# Nanobody changes against an amino-acid N-acetyltransferase

A helix-borne tyrosine stands out at this site on the Acetobacteroides amino-acid N-acetyltransferase, among leucines, prolines and an acidic loop. All structures and binding effects here are computed, and none has been measured.

Target sequence: MNISIDPVRPESIEEVKSLLAANNLPTADISDDAVLLFEARQSNEQVGTIGLEKYDGAGLIRSLAVKDGLKGLGIGEKLVNHLLDYCASEQVTELYLLTTTTEKYFEKFGFQQISRDMVSEEIRQTREFKDICPCSAVVMHKPL

Starting nanobody: EVQLVESGGGLVQAGGSLRLSCVASGINILSGTKAWYRQPPGNERDWVATIARDLTVYADSVKGRFTVSRDNAKNTLYLQMNSLEPEDTATYYCWDQKNQIWGQGTLVTVSS

A model of the two together, with the target as the first chain:
């Protein structure tokens, strides 16, 4: 499977929003927040996205989505691994993410569930963290 | 009116340095994600670098030679270009992700 992963191009922004919406993920804050977005393409078709925000030494993974019909083919794993490789070079010392349905998926990358009160203050104040109901979302954490 | 205006381009010899500026008006240069692109003569526009808060990412061809930064007081995005090569010859554009706008571009010519 030949997948390329690169920062989102200007002409691809609307395509990213469509993919996120199809996965019931927020799209409005992509324009407002300083998120670094990557897109995965196969044969010139966008097949997935992942985003990263940084607050001090902490990173917040967000906007991970894979195109319907292409899930289960390792695209999400390639996106996460690409982001992990990028973080190794960028003084990111820990990663957080919020998930309602995929905590076991992230365990294979070394993430562990933690309580919300153990999350750094900067991450707790992000729109991603504040927009998800505490009773329905699991906080995953990985030291780097 | 939301505008980005690049400046600082010019003729420089190989091995030299230039700093490009992108002055924003109508938007805050520190808000959201910004990027530099370049268009070599007769070619398509290529991505150069992106900055989102403290995160930076660079094209492999410029990594280690180019640095992107921002100055809040001057509402300006910078691209510091060191160890310039003739292949860096291009019109350089800044881009704002939030508003999806481009600057007008500034020409850099690197002579051998």
């Amino acid at each position: 499977m030949n997948i390329s992963i690169d920062p989102v191009r200007p002409e691809s922004i609307e395509e990213v929003k469509s993919l996120l919406a199809a996965n019931n993920l927020p799209t409005a804050d992509i324009s407002d927040d300083a998120v670094l977005l990557f897109e995965a393409r196969q044969s010139n078709e966008q097949v997935g996205t992942i985003g990263l925000e940084k607050y001090d030494g902490a990173g917040l993974i967000r906007s991970l989505a894979v195109k319907d019909g292409l899930k289960g083919l390792g695209i999400g794993e390639k996106l996460v691994n690409h982001l992990l490789d990028y973080c190794a070079s960028e003084q990111v010392t820990e990663l957080y993410l919020l998930t309602t349905t995929t905590e076991k998926y992230f365990e294979k990358f070394g993430f562990q569930q933690i309580s919300r009160d153990m999350v750094s203050e900067e991450i707790r104040q992000t729109r991603e963290f504040k927009d998800i109901c505490p009773c329905s979302a699991v906080v995953m954490h990985k030291p780097l | 009116e939301v505008q980005l205006v690049e400046s600082g381009g010019g003729l420089v010899q190989a091995g030299g340095s230039l700093r490009l500026s992108c002055v924003a008006s109508g938007i805050n240069i520190l808000s959201g994600t910004k990027a530099w692109y370049r268009q070599p003569p007769g070619n398509e526009r290529d991505w150069v670098a992106t900055i989102a808060r403290d995160l930076t990412v660079y094209a492999d061809s410029v990594k280690g030679r180019f640095t992107v930064s921002r100055d809040n007081a001057k509402n300006t995005l910078y691209l510091q270009m060191n160890s310039l090569e003739p292949e860096d010859t291009a019109t350089y554009y800044c881009w704002d992700q939030k508003n999806q706008i481009w600057g007008q571009g500034t020409l850099v010519t690197v002579s051998s």

Numbering is sequential along each chain, not by an antibody scheme. Each round alters the nanobody in the best design so far and is compared with it. Changes carry forward only where stated.

## Round 1

S31→R, T33→M, R53→K and L55→V together score far below the start. No reliable pose emerges. Previously, T33 hydrogen-bonded to the target's V35 backbone, R53 to its K54 backbone, and L55 lay against target L36, L52 and Y86. Disturbing several anchors at once may explain the drop.

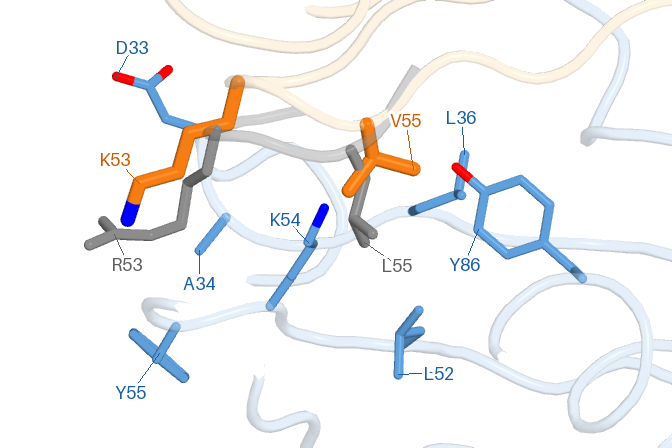
L55→V and R53→K near target L36, K54 and Y86, with old side chains gray, new ones orange and target residues blue. Throughout, dashed lines are the polar contacts of just the one model drawn; the discussion ignores those that don't recur across predictions.

## Round 2

With S31→G and G32→S in CDR1, predicted binding is improved, and both carry forward. The new serine hydrogen-bonds to the backbone of target S31, where glycine only brushed the acidic loop. The nanobody's G31 now grazes target D32, D33 and A34. Neither change is tested alone.

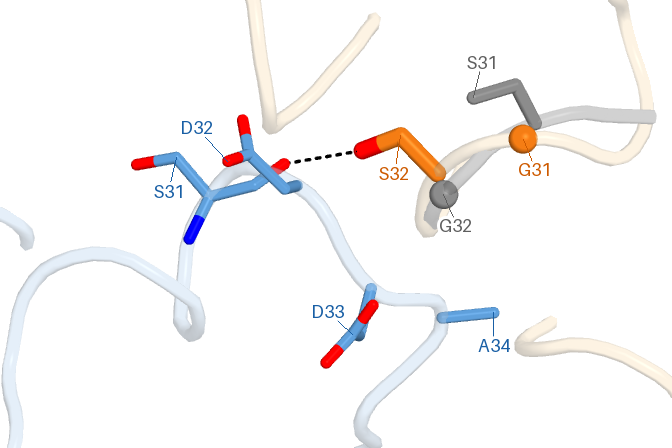
G32→S and S31→G beside target S31, D32, D33 and A34.

## Round 3

S32→M is predicted to be harmful. Methionine loses the hydrogen bond to target S31 and finds no lasting contact, although the nanobody's Q97 gains a bond to the target's V35 backbone. A small polar side chain seems better suited to this loop.

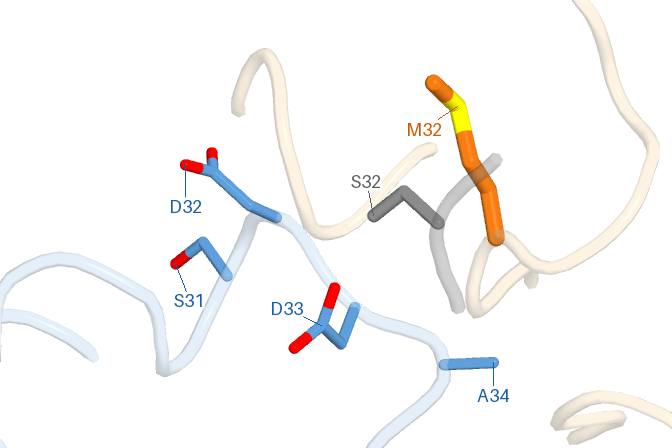
S32→M beside target S31, D32, D33 and A34.

## Round 4

The pair S32→D and T56→V is inferior by the score. Aspartate merely skims the target loop, whose own aspartates may repel it. Valine keeps position 56's bond to target Y86, which uses the nanobody's backbone, but neighbouring V57 loses target P7.

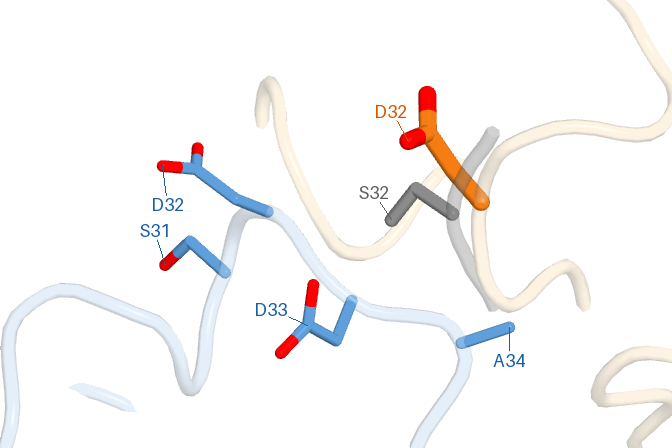
S32→D beside target S31, D32 and A34.

## Round 5

V57→I scores above the best design so far and is kept. This CDR2 residue still touches target P7, L36 and Y86, and now reaches F38. The extra carbon probably fills the hydrophobic patch more fully.

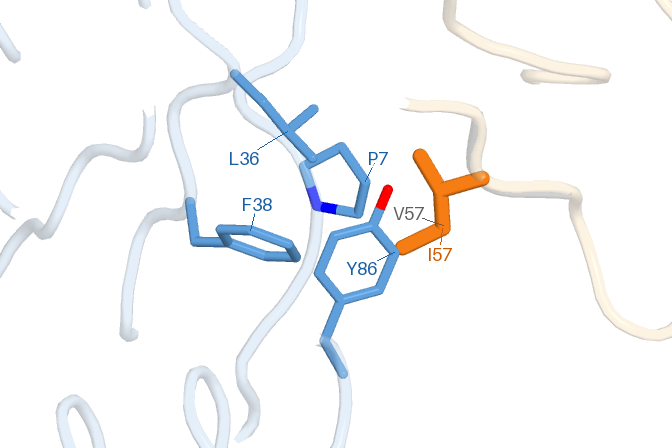
V57→I among target P7, L36, F38 and Y86.

## Round 6

A52→N, I57→V, Q97→M and Q100→E are jointly superior by the score, and all carry forward. Where alanine only made nonpolar contact, N52 hydrogen-bonds to the backbone of target D33 and V35. The nanobody's S32 now bonds to target D33 through its own backbone, and its D54 forms a salt bridge with target K54. In CDR3, M97 adds target S31 to its I13 contact.

There are apparent costs: V57 gives up target L36, R53 loses its bond to target K54, and E100 trades a hydrogen bond with target E14 for a like-charge approach. The new polar contacts may outweigh these, but no single change can be credited.

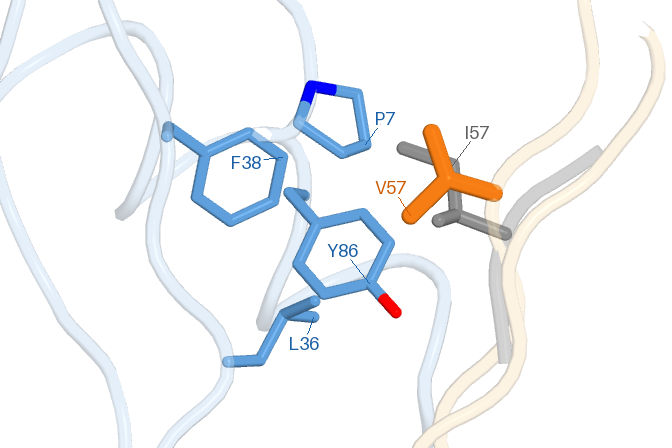
I57→V among target P7, L36, F38 and Y86.

## Round 7

Predicted binding is reduced by N52→S with R53→Y. Serine keeps the bond to target V35 but not D33, perhaps because it is too short to span both. Tyrosine loses arginine's contact with target A34, and the nanobody's S32 also lets go of target D33.

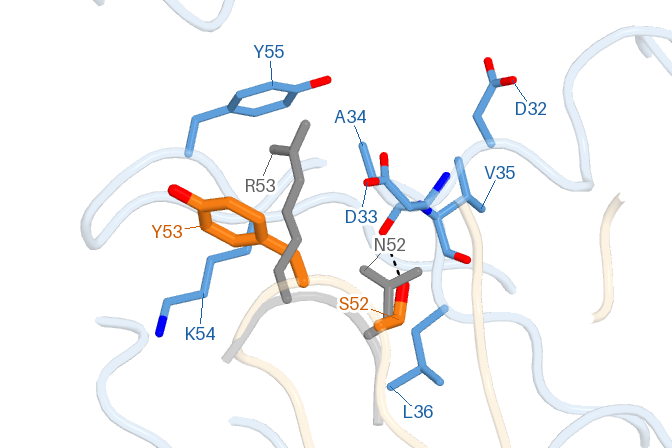
N52→S and R53→Y near target D33, A34, V35 and L36.

## Round 8

S32→N, N52→K, R53→L and L55→K score far below the best design so far. The model cannot place this variant with confidence. Lysines replace both the asparagine that bonded to the target backbone and the leucine that lay among hydrophobic residues, and either could be costly.

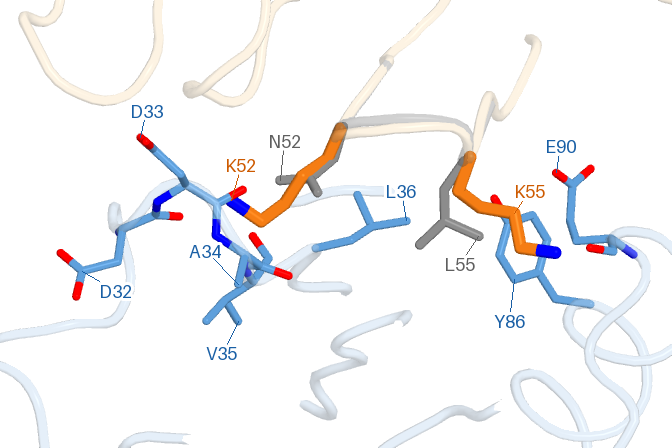
L55→K and N52→K, laid onto the earlier design's pose, near target D33, V35, L36, Y86 and E90.

## Round 9

Together, G31→V and W95→Q are predicted to be harmful. Tryptophan covered target P10 and I13, while the smaller glutamine reaches only P10. Valine loses glycine's slight touch on target D33. The nanobody's T33 also loses its bond to target V35, and E100 leaves target I13.

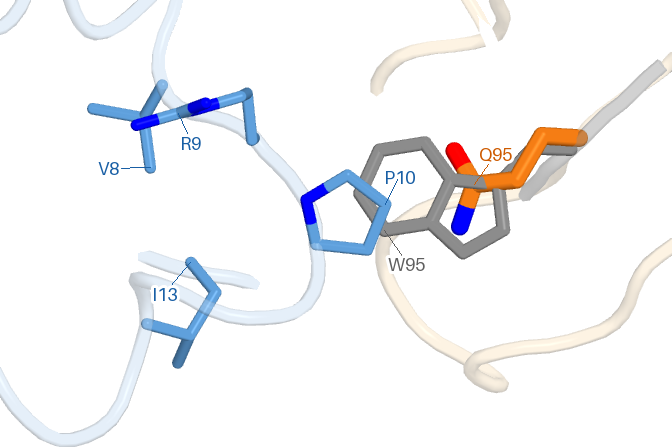
W95→Q near target P10 and I13.

## Round 10

N52→H with L55→K is far inferior by the score. Again there is no dependable pose. Histidine may not reproduce asparagine's backbone bonds, and lysine's charge probably suits target L36 and L52 poorly, even with target E90 nearby.

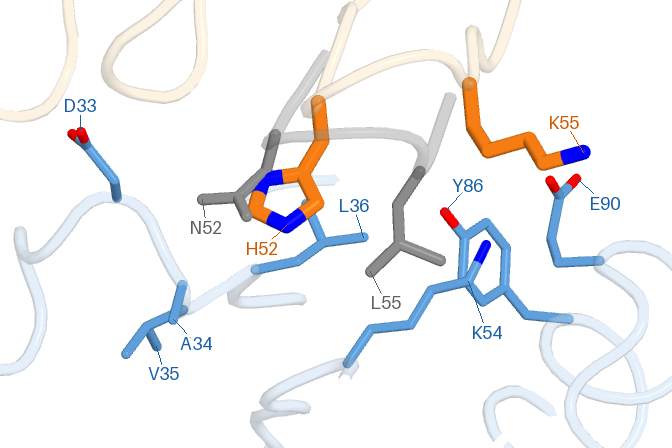
L55→K and N52→H near target D33, V35, L36, Y86 and E90.

## Round 11

Under S32→Y and W95→Y, predicted binding is greatly reduced. Y32 rests against target D33 without the earlier hydrogen bond. Y95 touches target P10 but misses I13, as glutamine did, suggesting that spanning both takes the larger ring system. T33's bond to target V35 disappears too.

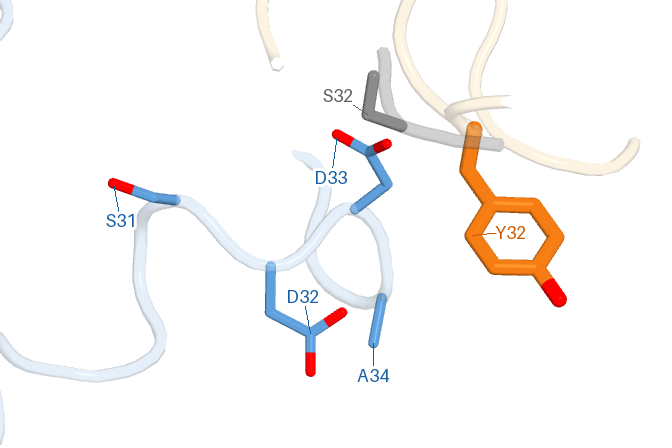
S32→Y beside target D32, D33 and A34.

## Round 12

The combination of G31→Y, R53→E, L55→K and T56→W is predicted to be very harmful. No trustworthy pose is available to explain it. Possible causes include losing the leucine, placing glutamate near the target's acidic loop, and crowding from two new rings.

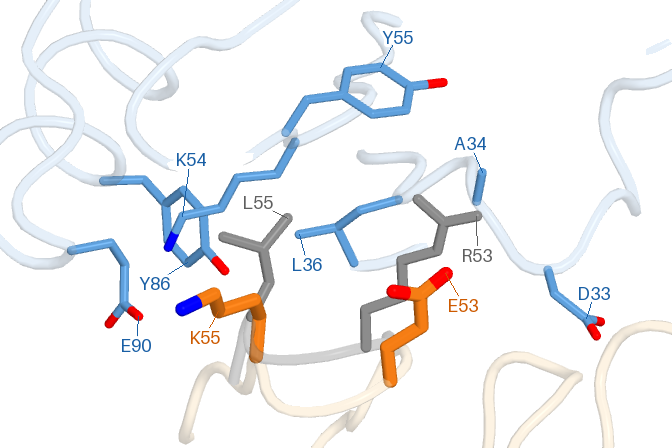
L55→K and R53→E near target D33, A34, L36, K54 and Y86.

## Round 13

D54→R alone scores far below the best design so far. Arginine still touches target K54, but the salt bridge gives way to two neighbouring positive charges, the likely cause. Nearby contacts also shift: the nanobody's R53 gains bonds to target D33, while S32 loses its own and N52 leaves target L36.

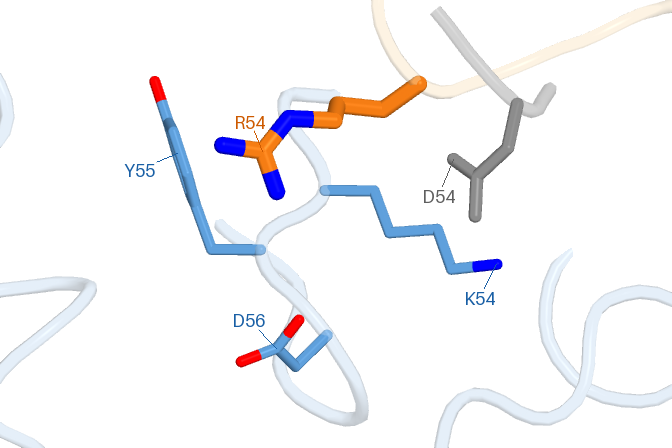
D54→R near target K54, Y55 and D56.

## Round 14

N52→D and E100→D leave predicted binding reduced. D52 touches target A34 and L36 but makes neither backbone bond, plausibly because aspartate lacks asparagine's hydrogen-bond donor. The shorter D100 is no longer close to target E14, but also loses target I13.

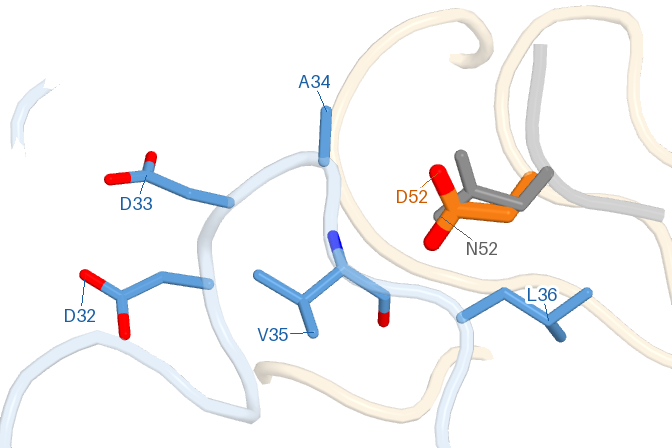
N52→D beside target D33, A34, V35 and L36.

## Round 15

R53→H plus V57→P is far inferior by the score. Histidine gains a bond to the target's D33 backbone, and proline exchanges target F38 for L36. However, the nanobody's S32 and T33 both lose their hydrogen bonds. Proline may distort the backbone, though its effect is not isolated.

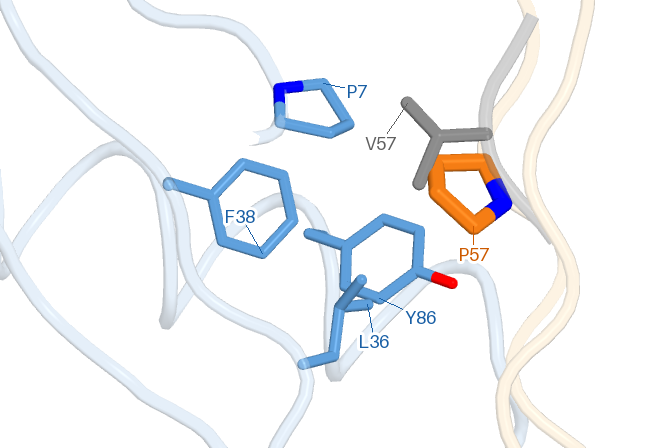
V57→P among target P7, L36, F38 and Y86.

## The best design and what this target wants

The round 6 design is the best overall, scoring far above the start with a confidently modelled interface. It carries S31→G, G32→S, A52→N, Q97→M and Q100→E.

Final nanobody: EVQLVESGGGLVQAGGSLRLSCVASGINILGSTKAWYRQPPGNERDWVATINRDLTVYADSVKGRFTVSRDNAKNTLYLQMNSLEPEDTATYYCWDMKNEIWGQGTLVTVSS

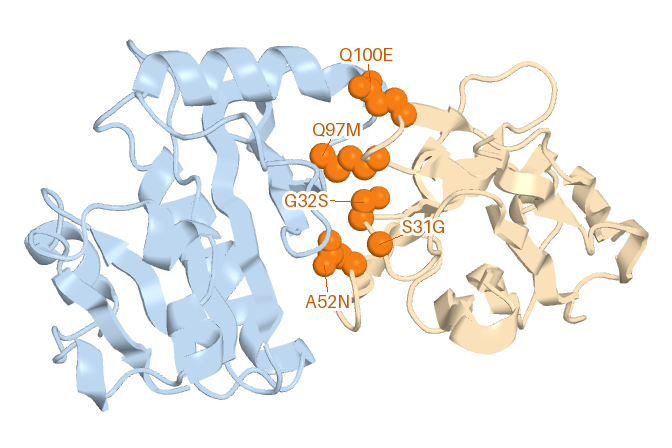
The final complex, with the target pale blue, the nanobody pale orange and side chains that differ from the start as orange spheres.

The predictions favor compact polar residues along the target's acidic loop: S32, T33 and N52 on the nanobody, bonding to target D33 and V35, with glycine at 31. They also favor an acid at nanobody position 54, opposite target K54.

The hydrophobic surface around target L36, F38 and Y86 appears to want leucine at 55 and valine or isoleucine at 57. Isoleucine scores higher in the only direct comparison. Target P10 and I13 suit tryptophan at 95, flanked by the nanobody's Y37, M97 and W102.

The predictions argue against arginine at 54 and methionine at 32. They also discourage other bulky or acidic residues at 32, proline at 57, and replacing N52, L55 or W95, although those changes are only tested in combinations.